Designing a nanobody against a pyrin domain-containing protein

The target was a pyrin domain-containing protein from Aplocheiloidei, possibly a single domain of it.

Target sequence: MASEQLLKTLENMSNDDFETFKWFLEKPVVEDCKPIPKCHLEDAKRTKIVTKMIESYGDNLAVKVAIEVLRKQRLNDVAEKLKKAYEGE

Starting nanobody, numbered sequentially along the chain: QVQLQESGGGLVQAGGSLRLSCAASGIIISSKAAAWYRQTPGKQRERIAIILRNGRMLYVDSVKGRFTISRDDAKNTMYLQMNSLIPEDTAVYYCNLKDLGKDGSESFWGRGTQVTVSS

This is the structural model for those sequences.
């Protein structure tokens, strides 16, 4: 499930990397995909971020957005792990 | 007792520069995420720059390339170098320290310093 894989990914991040994730999530990282307004992200817990992403994008697009955010913040190994885990291996 | 005191604000003409300082007592700046916010009258306070514990620096697009956040751990002081100022930068600037945790974050705020950019 997208929510489970997203939460595992965010929970394994340092607090600094999670803050960075939220910062890039406020930007248009996927073509034709509206970013989540920063008022919904600032000071949010990891569980709330996952909920907001699923509500905003649905399962598949939420995972695609997360992968691109992770790449923008230079966490390419984490991005690839999420991609493989979600694709069902 | 935690105290954050901003300084370096004032009146400056468009195109000019200012350097804001935030001196901390009762708290170690390098142990927290350190950020600058600004607020114009009638608007919500907005985060414009942050320096994380790991040294990563992030900026909003409206200030990127013009403003530089930094800290001096020996002086327990954070800075904001503001270049190429425009009238839209007129605001009260606040320093903020965040204790980033998995259950949320705790913030400490300065009193603010006014920056006014004349056209």
């Amino acid at each position: 499930m997208a929510s489970e894989q997203l939460l595992k990914t965010l929970e394994n991040m340092s607090n600094d990397d999670f803050e960075t994730f939220k910062w890039f999530l406020e930007k248009p990282v996927v073509e034709d995909c509206k970013p989540i307004p920063k008022c919904h992200l600032e000071d949010a817990k990891r569980t709330k971020i996952v909920t907001k992403m699923i509500e905003s994008y649905g399962d598949n697009l939420a995972v695609k957005v997360a992968i691109e955010v992770l790449r923008k913040q230079r966490l390419n190994d984490v991005a690839e792990k999420l991609k493989k885990a979600y694709e069902g291996e | 007792q935690v105290q954050l005191q901003e300084s370096g604000g004032g009146l400056v003409q468009a195109g000019g520069s200012l350097r804001l300082s935030c001196a901390a007592s009762g708290i170690i700046i390098s142990s927290k995420a350190a950020a600058w916010y600004r607020q114009t009258p009638g608007k919500q306070r907005e985060r414009i720059a942050i320096i994380l514990r790991n040294g990563r620096m992030l900026y909003v697009d409206s200030v990127k390339g013009r403003f530089t956040i930094s800290r001096d751990d020996a002086k327990n002081t954070m800075y904001l170098q503001m270049n190429s100022l425009i009238p839209e930068d007129t605001a009260v600037y606040y320093c903020n320290l965040k204790d980033l945790g998995k259950d949320g974050s705790e913030s400490f705020w300065g009193r603010g310093t006014q920056v006014t950019v004349s056209s």

All structures and binding effects described here were computed, and none was measured.

1. The first round made the replacements R56T in CDR2 and G101S in CDR3. R56 had rested against target T20 and hydrogen-bonded to the backbone of Q73, close to the like-charged R74, while G101 had only brushed target N15 and R46. The pair was predicted to be harmless but no improvement, and the starting design was retained. T56 barely reached T20, and S101 grazed N15. Binder R47 gained packing on target E42, while binder L58 lost it on F24. Relief from repulsion by R74 may have offset the lost contacts.

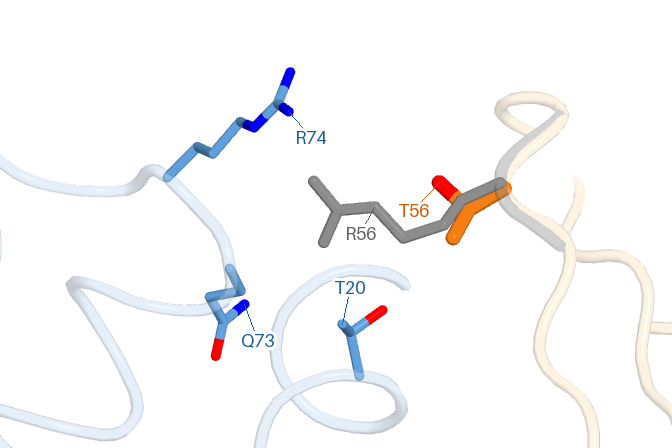
R56T beside target T20, Q73 and R74, with the old side chain in gray, the new one in orange and target residues in blue. Here and below, any dashes link polar atoms that lie close in one sampled model; the description keeps to bonds found in a majority of the models.

2. G101S was next combined with S105N, also in CDR3. The glycine had lain at the edge of target N15 and R46, and S105 had hydrogen-bonded to target D43. The variant came out level in the prediction and was not adopted. S101 again grazed N15, and N105 made only slight contact with D43, suggesting that the serine's hydrogen bond was dispensable in this setting.

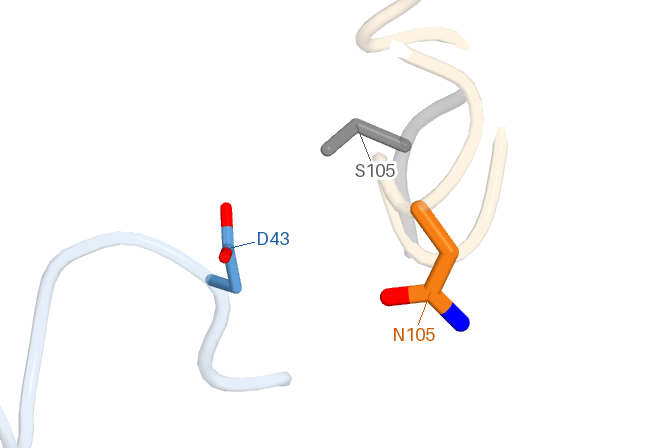
S105N with target D43.

3. L52W and S105T were tried together. L52, in CDR2, had packed against the target's helical residues D16 and E19, and S105 had bonded to D43 in a target loop. The result was far inferior by the score, leaving the starting design in place. No reliable bound arrangement emerged. Since position 105 had already accepted asparagine, the likelier cause was tryptophan crowding the helix, although branching at T105 could also have mattered.

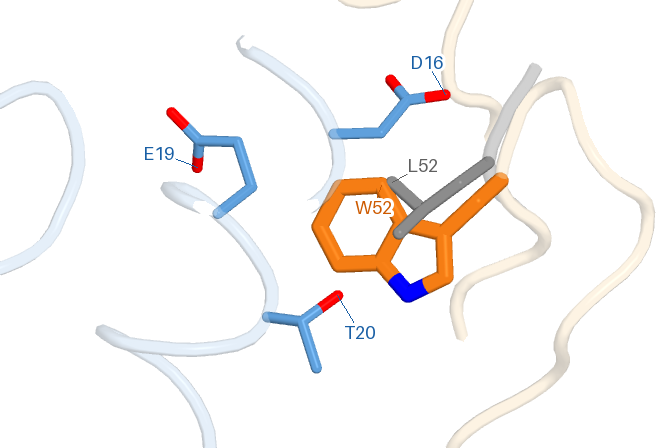
L52W with target D16, E19 and T20.

4. This round paired Y59F in CDR2 with S107N in CDR3. Y59 had lightly touched target W23 and K27, and S107 had made no lasting contact with the target. Together they were predicted to be helpful, and the variant became the best design so far. F59 kept the same marginal contacts, whereas N107 formed a hydrogen bond to target D43. The longer amide plausibly reached a carboxylate that serine could not, though removal of the tyrosine hydroxyl may also have contributed.

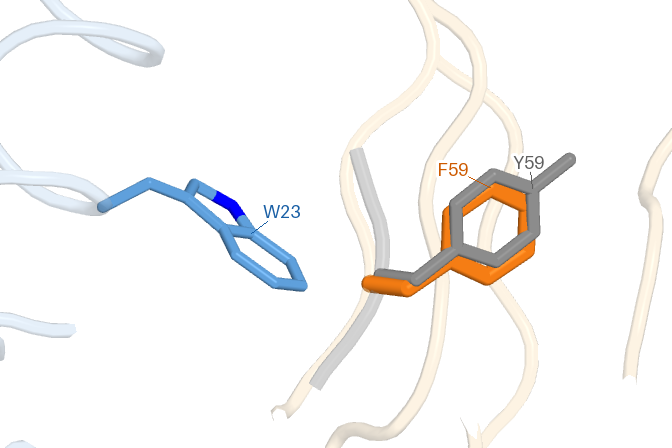
Y59F with target W23.

5. N54E in CDR2 and D103E in CDR3 followed. N54 had packed on target D16 and shared a backbone hydrogen bond with it, while D103 had scarcely reached target K45. The variant came out ahead in the prediction, and both replacements were carried forward. E103 formed a salt bridge with K45, probably thanks to its extra methylene. E54 preserved both D16 contacts despite bringing like charges together. Binder R56 exchanged its bond to target Q73 for a salt bridge with D17 and a hydrogen bond to T20. Binder S105 now packed on D43 without hydrogen bonding, and L58 lost contact with target F24. The new salt bridges could explain the gain, but neither replacement was tested alone.

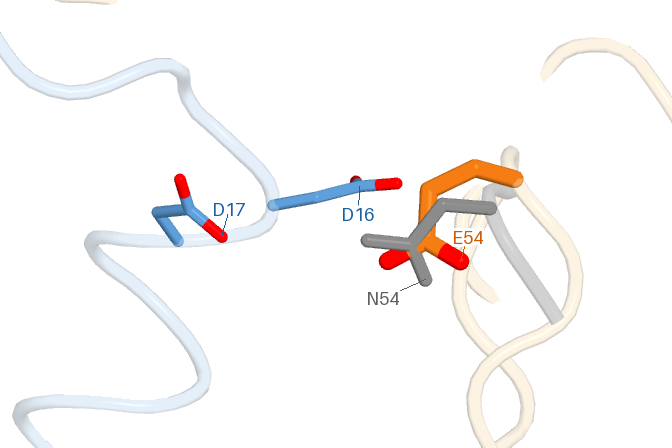
N54E with target D16 and D17.

6. Two CDR3 replacements, K102R and S105N, were then made. K102 had skimmed target E11, N15, K45 and R46, and S105 had been resting against D43. This design was superior by the score and became the best design so far. R102 formed a salt bridge with E11 and a hydrogen bond to its backbone, although it lay near the positive R46. N105 hydrogen-bonded to target E19 and D43, packed on D43 and made a backbone-to-backbone bond with it. Guanidinium and amide groups can each bond in several directions, which likely suited these acidic partners. Asparagine had made no such network in round 2, so its role appeared to depend on the surrounding residues, and the credit could not be divided.

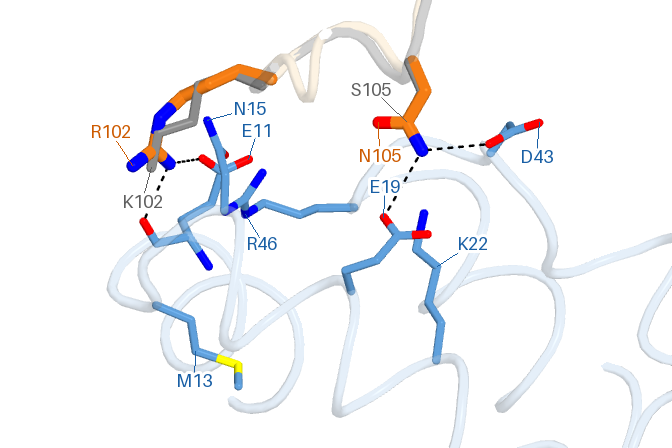
K102R and S105N with target E11, M13, N15, E19, K22, D43 and R46.

7. K32N in CDR1 was combined with L100S in CDR3. K32 had no persistent target contact, while L100 had packed on target N15 and E19 and shared a backbone hydrogen bond with N15. The pair was predicted to be very harmful and was dropped. The model could not place the nanobody with confidence. Serine probably left bare the helix surface that leucine had covered, though losing a positive charge near an acidic target might also have counted.

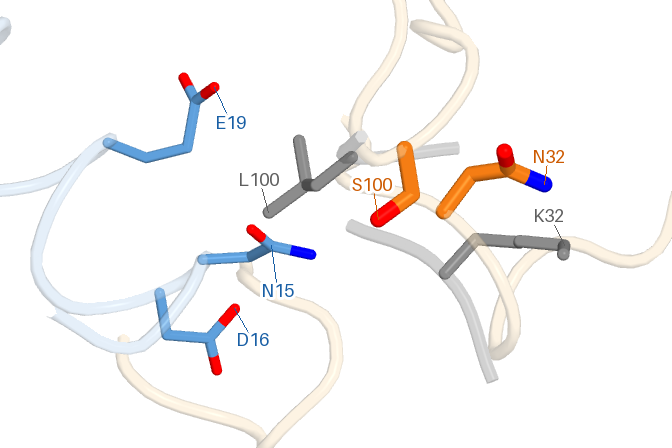
L100S and K32N with target N15, D16 and E19.

8. L100S was tried with M57Q in CDR2. The methionine had not steadily engaged the target, whereas the leucine had lain across target N15 and E19. The variant fell far behind in the prediction and was discarded. Q57 also stayed clear of the target, and S100 touched E19 but lost N15. Binder E103 lost its salt bridge to K45, and N105 its hydrogen bond to E19. New packing of binder V60 on target W23 and the separation of binder K64 from the like-charged K27 evidently did not compensate. The leucine may have been holding CDR3 in position for its polar contacts.

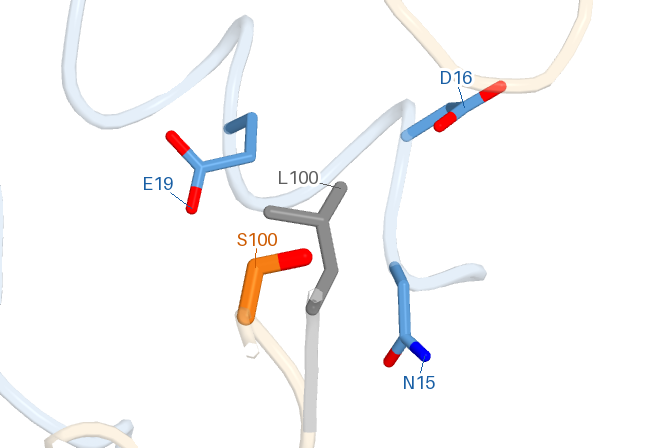
L100S with target N15, D16 and E19.

9. E54N, which restored the starting residue, was joined by R56I. E54 had packed on target D16 with a backbone hydrogen bond, and R56 had formed a salt bridge with D17 while packing on and bonding to T20. By the score the variant was greatly inferior, and the round 6 design stood. Its placement on the target was uncertain. Asparagine at 54 had served in earlier designs, so suspicion fell on isoleucine, which could make neither of the arginine's polar bonds. Threonine had been tolerated at 56 in round 1, but that was before the D17 bridge existed.

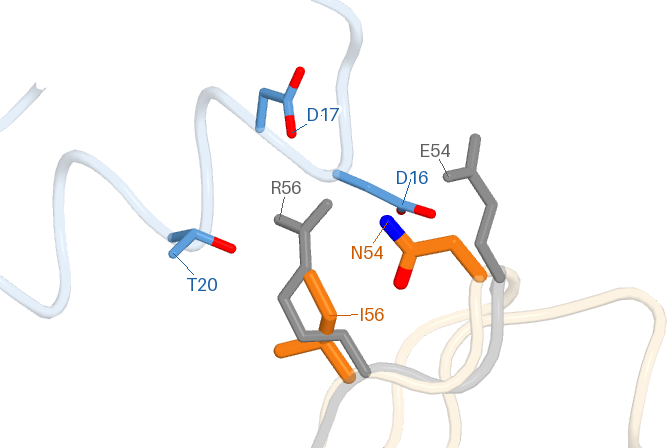
E54N and R56I with target D16, D17 and T20.

10. This round coupled L100S with E106I in CDR3. L100 had covered target N15 and E19, and E106 had no regular target partner. A large harmful effect was predicted, so neither was kept. S100 hydrogen-bonded to E19 but gave up the packing and the N15 backbone bond, while I106 made no steady contact. Binder V60 again met target W23, and K64 moved away from K27. L100S had now fared badly with three different companions, which strongly suggested that a small polar group could not stand in for leucine's nonpolar bulk.

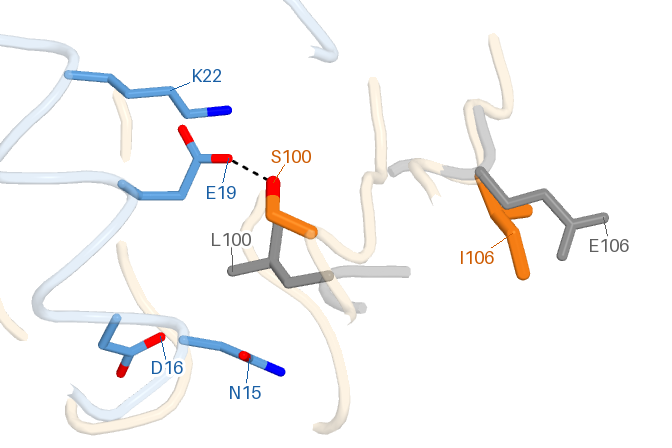
L100S and E106I with target N15, D16, E19 and K22.

11. R56P and N107F were introduced together. R56 had engaged target D17 and T20, and N107 had hydrogen-bonded to target D43. The design came out far behind in the prediction and was set aside. No dependable complex was modelled. Neither new side chain could donate a hydrogen bond to a carboxylate, and proline may also have distorted CDR2, so either replacement could have been responsible.

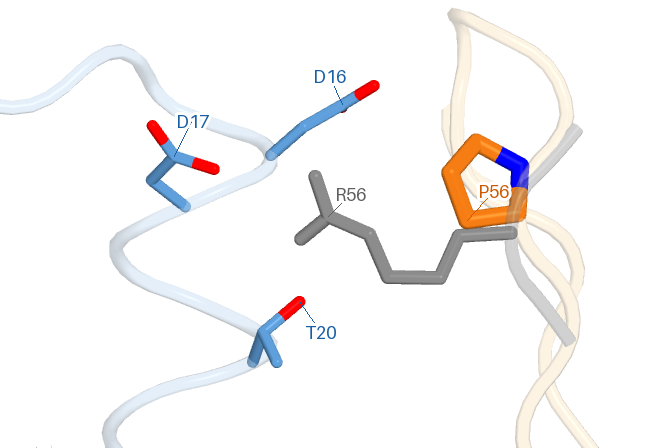
R56P with target D16, D17 and T20.

12. The next replacements were F59I and G104S. F59 had just touched target W23, and G104, in CDR3, had skirted the target loop of D43, A44 and K45. The variant was markedly inferior by the score and was not carried forward. I59 still grazed W23. Binder S104 and G101 gained backbone hydrogen bonds with K45, but E103 lost its salt bridge there and L100 lost its bond to N15. Binder R47 also gained a salt bridge with target E19, V60 packed on W23, and K64 drew away from K27. Glycine may have allowed a CDR3 conformation that serine disfavored, although the contacts alone did not explain so large a drop.

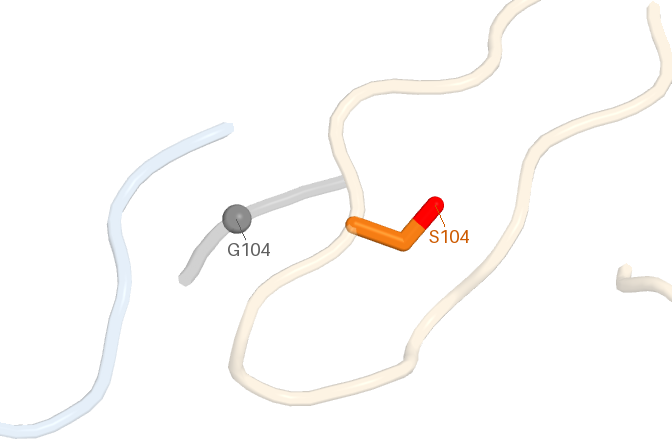
G104S, with the old binder laid onto the new pose and no target residue near enough to be drawn.

13. L58F in CDR2 was paired with G104E. L58 had packed against target T20 and W23, while G104 had lain lightly along target D43 to K45. The combination was predicted to be strongly harmful, and the best design so far was unchanged. The nanobody found no convincing position. Phenylalanine may have been too large for the space beside W23, and glutamate would have both restricted the loop and put negative charge near D43.

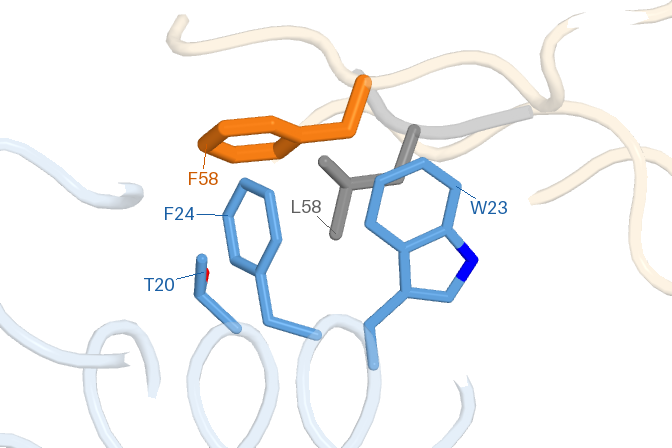
L58F with target T20, W23 and F24.

14. R56V was made alongside K98S in CDR3. R56 had formed a salt bridge with target D17 and contacted T20, and K98 had formed a salt bridge with target D43. The prediction put this variant far behind, and it was rejected. Its binding mode could not be established. Removing two positive partners of target aspartates probably weakened separate parts of the modelled interface at once, though their shares were unknown.

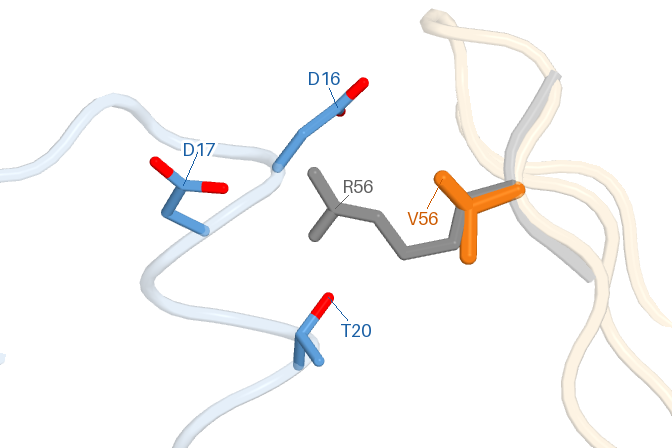
R56V with target D16, D17 and T20, the variant being laid onto the earlier design's pose.

15. L52N was combined with R102K, a return to the starting lysine. L52 had packed on target D16 and E19, and R102 had bonded to both the side chain and the backbone of target E11. The score showed the variant to be far inferior, so it was not adopted. The modelled placement was unreliable. Lysine at 102 had been compatible with earlier complexes, pointing to asparagine as the larger problem. Taken with round 3, this suggested that position 52 needed a nonpolar side chain of moderate size.

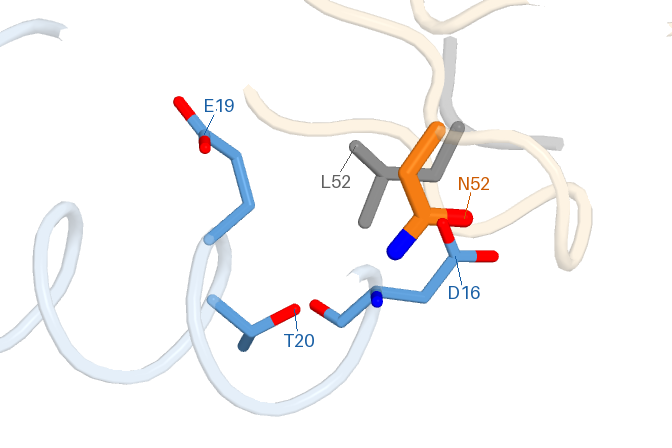
L52N with target D16, E19 and T20, the variant being laid onto the earlier design's pose.

16. L58F was tested with its neighbor F59Q. L58 had sat against target T20 and W23, and F59 had lain at the fringe of W23. These replacements were predicted to be highly harmful and were not kept. No trustworthy complex resulted. A second large loss with L58F fitted the idea of crowding at W23, but both replacements of F59 had also accompanied large losses, so its aromatic ring might have been supporting the nanobody's own structure.

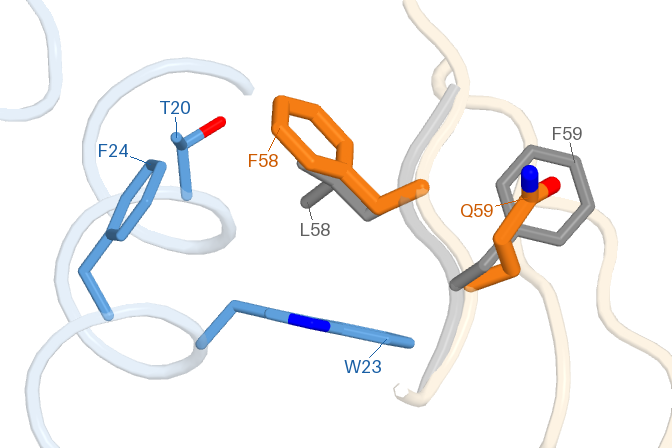
L58F and F59Q with target T20, W23 and F24, the variant being laid onto the earlier design's pose.

The best design overall was that of round 6, carrying N54E, Y59F, K102R, D103E, S105N and S107N. It was far superior to the starting nanobody by the score, and its interface was predicted with confidence.

Final sequence: QVQLQESGGGLVQAGGSLRLSCAASGIIISSKAAAWYRQTPGKQRERIAIILREGRMLFVDSVKGRFTISRDDAKNTMYLQMNSLIPEDTAVYYCNLKDLGREGNENFWGRGTQVTVSS

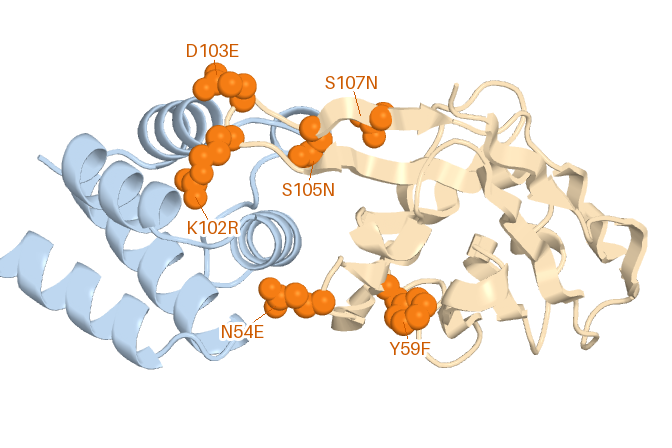
The whole final complex, with the target in pale blue, the binder in pale orange and the side chains that differ from the start as orange spheres.

The predictions favored a binder that covered the target's helical face from N15 to W23 with medium-sized aliphatic side chains: L100 on N15 and E19, L52 on D16 and E19, L58 on T20 and W23, and I50 on W23. Backbone hydrogen bonds tied binder positions 53 and 54 to D16, and position 100 to N15. The framework contributed Y37 against target E42 and R47 against W23 and E26.

Around this core, the predictions favored charged and polar groups long enough to reach their partners. Binder R56 met target D17, R102 met E11, and E103 met K45, while K98 and the amides of N105 and N107 gathered around D43. They disfavored variants that shrank L100, made position 52 bulky or polar, enlarged L58, replaced G104 or the aromatic ring at 59, or removed the partners of D17 and D43. Because every replacement was tested in a pair, these preferences remained inferences, with the best support for keeping leucine at position 100.